# Nanobody variants against a Chloroflexota acyl dehydratase

The target was an acyl dehydratase from Chloroflexota: MGKIPEKLKPIEHVITQERLIKYAEASGDYNPLHLDEEFARNTPYGKTIAHGMLILAFISSLMTSAFGNTWLRTGKLKARFRAPVFPGDVVKVNAQLKSSNDEEVVYQVIVINQNESQVITGDAKLKLDSQGLEDYV

The starting nanobody, numbered sequentially along its chain, was: EVQLVESGGGLVQPGGSLRLSCAASGFLFKYSYMSWVRQAPGKGLEWVATINYGGQITDYVDSVKGRFTISRDNAKKSLYLQMNSLRAEDTAVYYCAKIDYGNPPREYRGQGTLVTVSS

All structures and binding outcomes here were computed predictions, not experimental measurements.

## The CDR3 loop and its neighbours

Round 1 put phenylalanine in place of both Tyr101 and Glu107 in the binder's CDR3. Tyr101 had touched target Ile49, Gly52, Phe81, Ala83 and Pro84 and hydrogen-bonded to the Ala50 backbone; Glu107 had lain against target Pro44 and Tyr45. The variant was predicted to bind far better and became the parent sequence. Phe101 met target Tyr45, Ala83 and Pro84, Phe107 kept the glutamate's partners, and binder Pro105 gained target His34. These largely nonpolar surfaces probably suited uncharged rings, although neither mutation was tested alone.

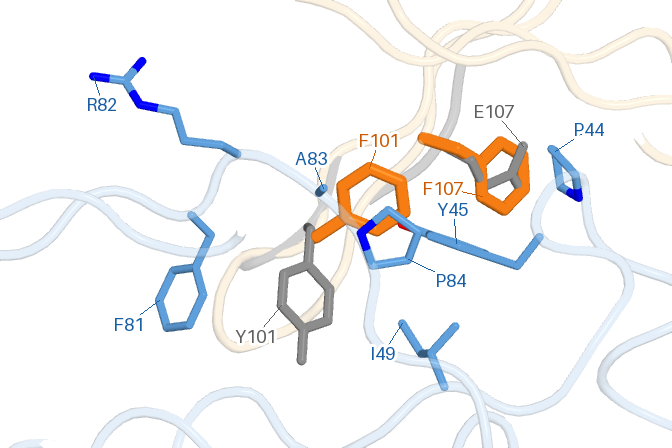
Phenylalanine in place of Tyr101 and Glu107 near target Pro44, Tyr45 and Pro84, with old side chains gray, new ones orange and target residues blue. These views use one predicted model apiece and draw its polar contacts as dashes; the text counts only contacts that most of the models share.

Round 2 tried glutamine in place of Ser35 in CDR1 and proline in place of Ile99 in CDR3. Ser35 had hydrogen-bonded to the target's Pro44 backbone, and Ile99 had rested on Pro44 and Tyr45. A much weaker binder was expected, and no reliable bound arrangement emerged. Glutamine may have crowded the site, or proline distorted the loop's base.

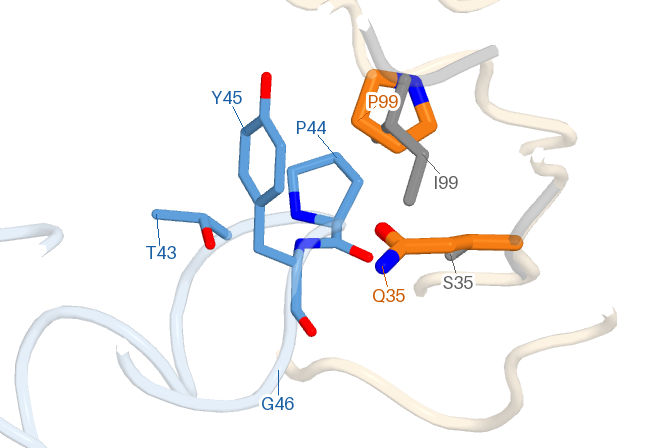
Glutamine in place of Ser35 and proline in place of Ile99, overlaid on the parent complex near target Pro44 and Tyr45.

Round 3 introduced tryptophan in place of Asn103, which had touched target Met53, and tyrosine in place of Pro105, which had nestled among target Leu33, His34, Tyr45 and Ile49. Predicted binding was far worse. Trp103 found no lasting partner, while Tyr105 kept the proline's neighbours, so the contacts alone hardly explained so large a decline.

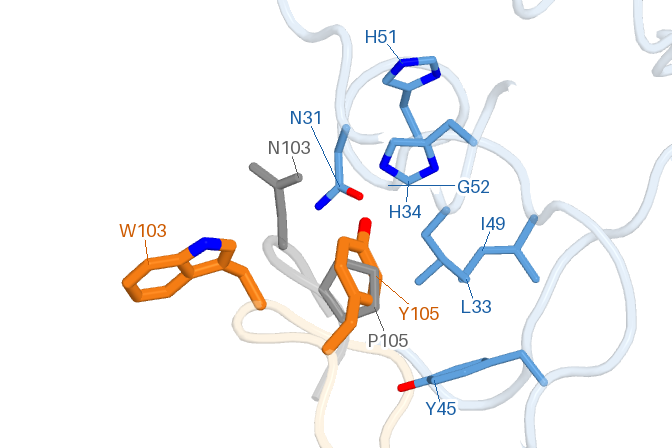
Tryptophan in place of Asn103 and tyrosine in place of Pro105, near target Leu33, His34 and Tyr45.

Round 4 combined leucine in place of the same Pro105 with phenylalanine in place of Tyr53, a CDR2 residue that had grazed target Ser117 and Gln118. This variant was expected to be a far weaker binder. Phe53 made no stable contact, and Leu105 met target Asn31 and Leu33. Binder Pro104 moved onto target Leu33 and Tyr45, while binder Asp100 and Arg106 lost their backbone hydrogen bonds to Tyr45. The rigid ring of Pro105 may have helped to shape the loop.

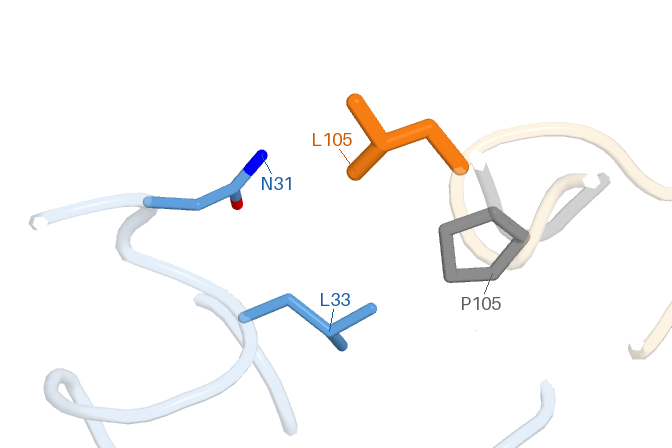
Leucine in place of Pro105 near target Asn31 and Leu33, with the parent overlaid on the new complex.

## CDR1, CDR2 and the surface around target Pro84

Round 5 placed methionine in CDR1 in place of Tyr33, which had covered target Ala83 and Pro84, and threonine in CDR2 in place of Ile57, which had touched target Asn115. The result was predicted to bind much worse and could not be positioned reliably. A flexible chain may have replaced the flat ring poorly, though the threonine could also have contributed.

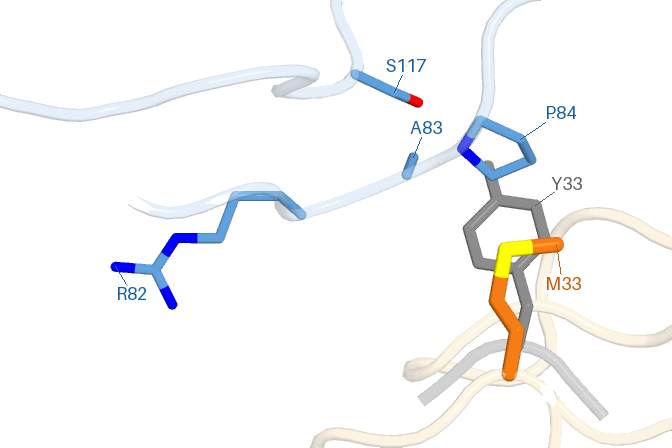
Methionine in place of Tyr33, near target Ala83 and Pro84.

Round 6 used isoleucine in place of both Tyr33 and Phe101. Both rings had contacted target Ala83 and Pro84, and Phe101 had also reached Tyr45. The variant was expected to be a weaker binder. Both isoleucines retained target Ala83 and Pro84, but Ile101 exchanged Tyr45 for Phe81. Branched side chains probably covered this surface less fully than rings.

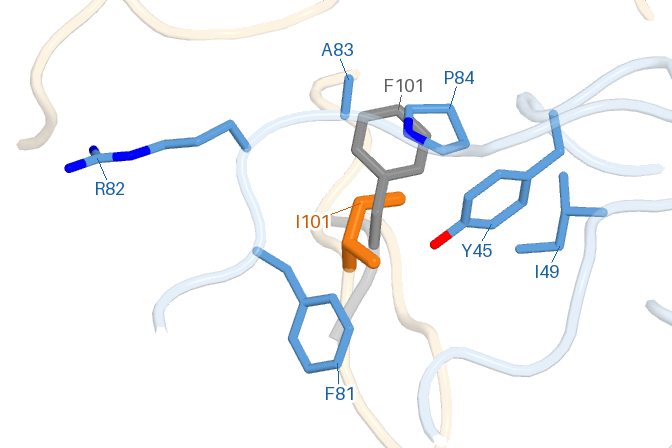
Isoleucine in place of Phe101, near target Tyr45, Phe81, Ala83 and Pro84.

Round 7 tested phenylalanine in place of Tyr53, which had brushed target Ser117 and Gln118, and leucine in place of Ile57, which had leaned on target Asn115. Predicted binding was essentially unchanged, and the parent sequence was kept. Phe53 had no persistent partner, and Leu57 only skimmed target Asn115 and Ser117, suggesting that this edge contributed little.

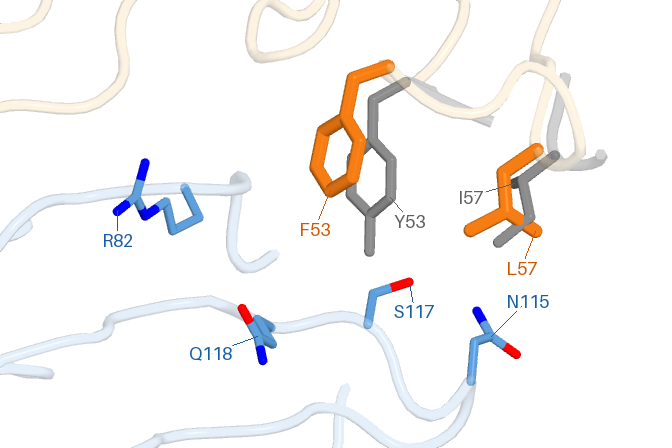
Phenylalanine in place of Tyr53 and leucine in place of Ile57, near target Asn115, Ser117 and Gln118.

Round 8 put glutamate in place of Tyr31, a CDR1 residue without a consistent contact, and tyrosine in place of Phe107, which had lain on target Pro44 and Tyr45. The variant was predicted to bind better and became the parent sequence. Glu31 formed salt bridges with target Arg80 and Arg82, Tyr107 kept the same partners, and binder Ile57 left target Asn115. Charge pairing was a plausible reason, but its effect was not separated from that of the added hydroxyl.

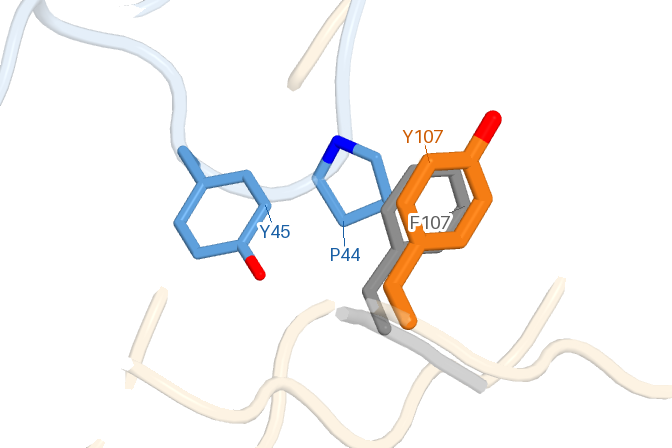
Tyrosine in place of Phe107, beside target Pro44 and Tyr45.

## The CDR3 tip and the surfaces beside it

Round 9 tried valine in place of Asn103, which had touched target Met53, and methionine in place of Tyr107, which had covered target Pro44 and Tyr45. It was predicted to bind about equally well, so neither mutation was carried forward. Val103 added target Gly52 and Phe81, and Met107 added target Thr43. Both positions appeared to tolerate these nonpolar side chains.

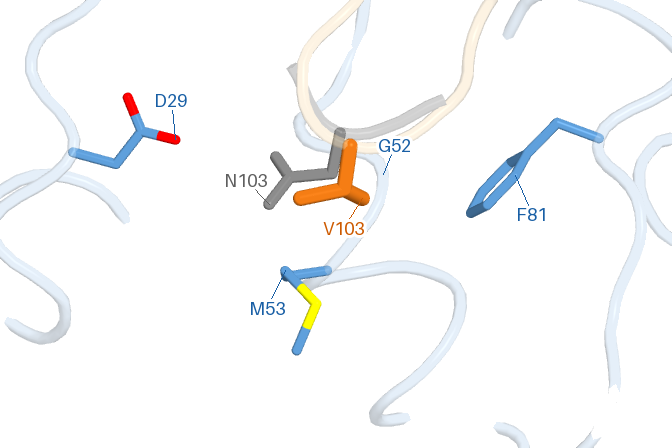
Valine in place of Asn103, near target Gly52, Met53 and Phe81.

Round 10 introduced phenylalanine in place of Thr50 in CDR2 and isoleucine in place of Pro105. Thr50 had just reached target Pro44 and Tyr45; Pro105 had sat against target Leu33, His34, Tyr45 and Ile49. A far weaker binder was expected, with no dependable model of the complex. The ring may have lacked room, or the loop may have needed its proline.

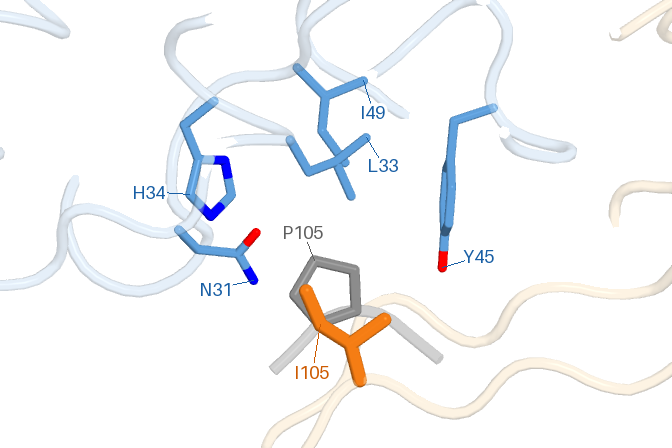
Isoleucine in place of Pro105, overlaid on the parent complex near target Leu33, His34 and Tyr45.

Round 11 paired threonine in place of Asn103, beside target Met53, with glutamate in place of Pro105, on the target's Leu33 patch. The pair was predicted to bind worse. Thr103 held no contact, and Glu105 only grazed target Asn31 and Leu33. Target Tyr45 lost binder Tyr107 and its hydrogen bonds with Asp100 and Arg106, though it gained Pro104; binder Phe101 added target Phe81 and Arg82. A flexible, charged residue probably suited the proline's mostly nonpolar site poorly.

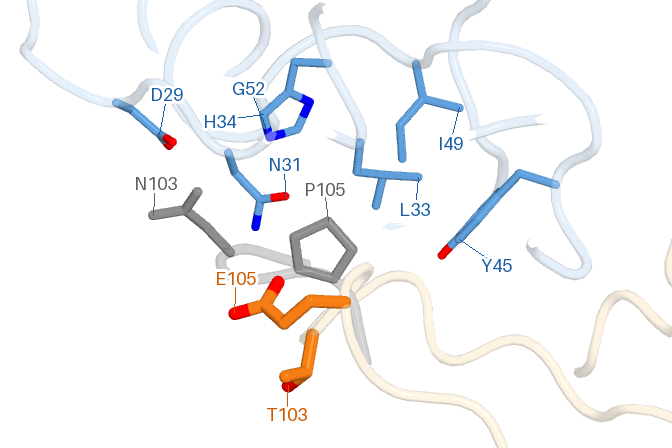
Threonine in place of Asn103 and glutamate in place of Pro105, near target Asn31, Leu33 and Tyr45.

Round 12 used asparagine in place of Tyr33, which had rested on target Ala83 and Pro84, and serine in place of Asn103, next to target Met53. Binding was predicted to be far worse, and the nanobody's placement was uncertain. Loss of the ring's broad packing surface was a possible cause, although serine's share was unknown.

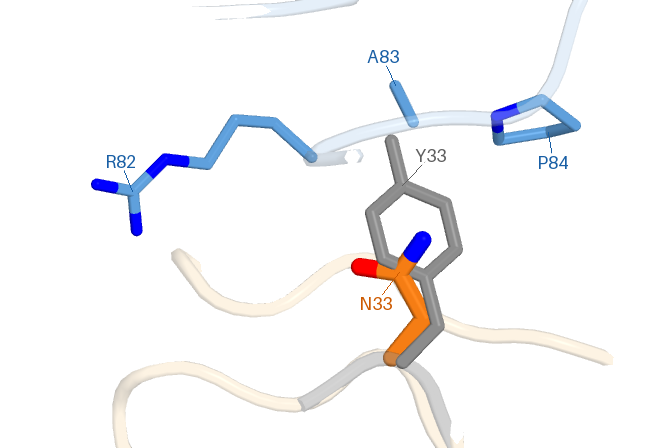
Asparagine in place of Tyr33, overlaid on the parent complex near target Ala83 and Pro84.

## The target's Arg80 to Pro84 stretch and Tyr45 loop

Round 13 put tyrosine in place of Glu31, the partner of target Arg80 and Arg82, and glutamate in place of Ile99, which had contacted target Pro44 and Tyr45. The variant was expected to be a much weaker binder and gave no trustworthy complex. Besides removing the salt bridges, the mutations may have forced a charge into a nonpolar contact.

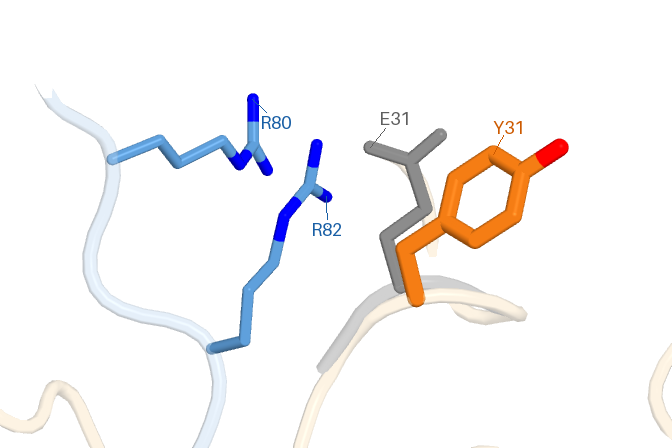
Tyrosine in place of Glu31, overlaid on the parent complex near target Arg80 and Arg82.

Round 14 combined tyrosine in place of the salt-bridging Glu31 with glutamate in place of Pro105, from the target's Leu33 patch. It was predicted to bind far worse. Tyr31 had no stable partner, and Glu105 hydrogen-bonded to target Asn31. CDR3 lost target Met53 and its backbone bonds to Tyr45. New contacts, including a hydrogen bond from binder Thr50 to the target's Pro44 backbone, apparently did not compensate.

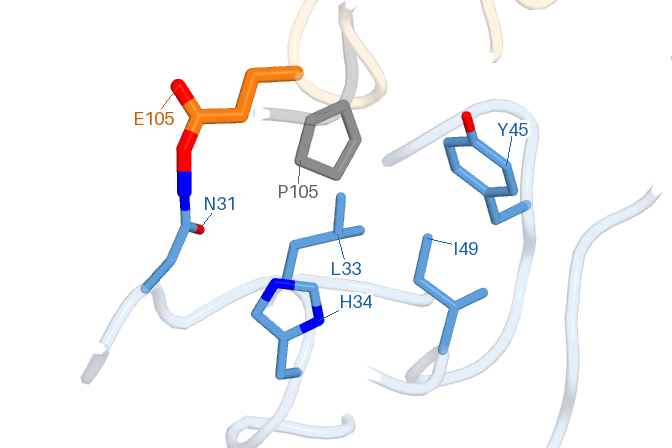
Glutamate in place of Pro105, near target Asn31, Leu33 and Tyr45.

Round 15 tested phenylalanine in place of Ile99, which had lain on target Pro44 and Tyr45, and isoleucine in place of Arg106, whose backbone had bonded to Tyr45. A far weaker binder was expected. Both new residues kept those contacts, but binder Asn103 left target Met53 and binder Tyr107 left target Tyr45. Binder Ile57 and Phe101 gained target Asn115 and Arg82, respectively. The altered side chains may have nudged the loop out of position.

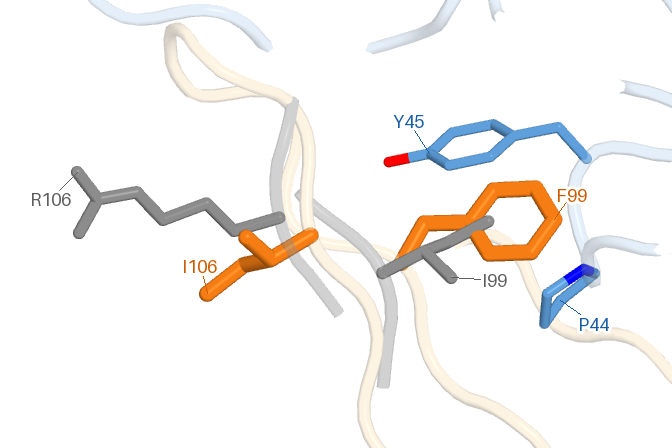
Phenylalanine in place of Ile99 and isoleucine in place of Arg106, beside target Pro44 and Tyr45.

Round 16 tried phenylalanine in place of Tyr33, over target Ala83 and Pro84, and glutamate in place of Pro105, on the target's Leu33 patch. The variant was predicted to bind much worse. Phe33 met target Pro84 and Phe86, Glu105 hydrogen-bonded to target Asn31, and CDR3 lost target Met53. The backbone bonds to target Tyr45 disappeared, as in every Glu105 variant, suggesting that glutamate disturbed the loop; the effect of Phe33 remained unresolved.

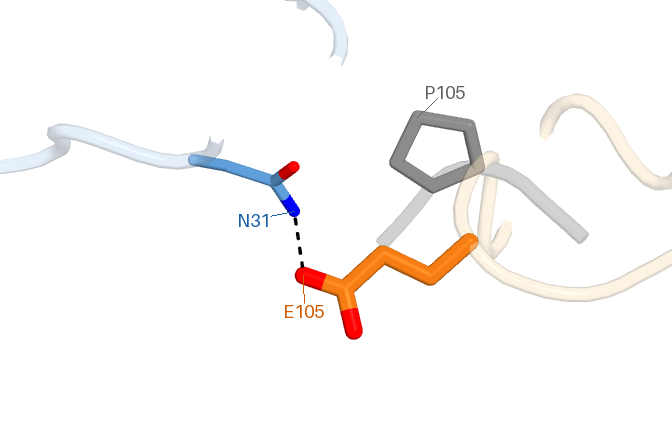
Glutamate in place of Pro105 near target Asn31, with the parent overlaid on the new complex.

## The whole interface

The best design came from round 8, carried Glu31, Phe101 and Tyr107, and was predicted to bind far better than the start, with moderate confidence in its modelled interface.

Its sequence was: EVQLVESGGGLVQPGGSLRLSCAASGFLFKESYMSWVRQAPGKGLEWVATINYGGQITDYVDSVKGRFTISRDNAKKSLYLQMNSLRAEDTAVYYCAKIDFGNPPRYYRGQGTLVTVSS

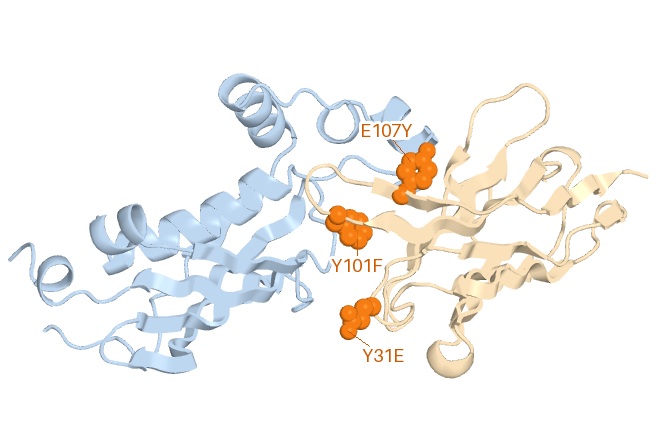
The final complex, with the target pale blue, the binder pale orange and side chains differing from the start as orange spheres.

The predictions favored a binder that enclosed target Pro44 and Tyr45, using small Ser35, nonpolar Ile99, an uncharged ring or methionine at 107, and backbone hydrogen bonds from Asp100 and Arg106. They also favored proline at binder position 105, aromatic rings at 33 and 101 over target Ala83 and Pro84, and probably glutamate at 31 facing target Arg80 and Arg82. Packing by binder Val37, Leu45, Trp47 and Ala97, and Asp59's salt bridge to target Lys47, persisted but went untested.

The predictions argued against replacing binder Tyr33, Ile99 or Pro105: every such variant was expected to bind worse, although each carried a second mutation. Conservative changes at binder positions 53 and 57, and extra contacts at 103 and 107, brought no predicted gain.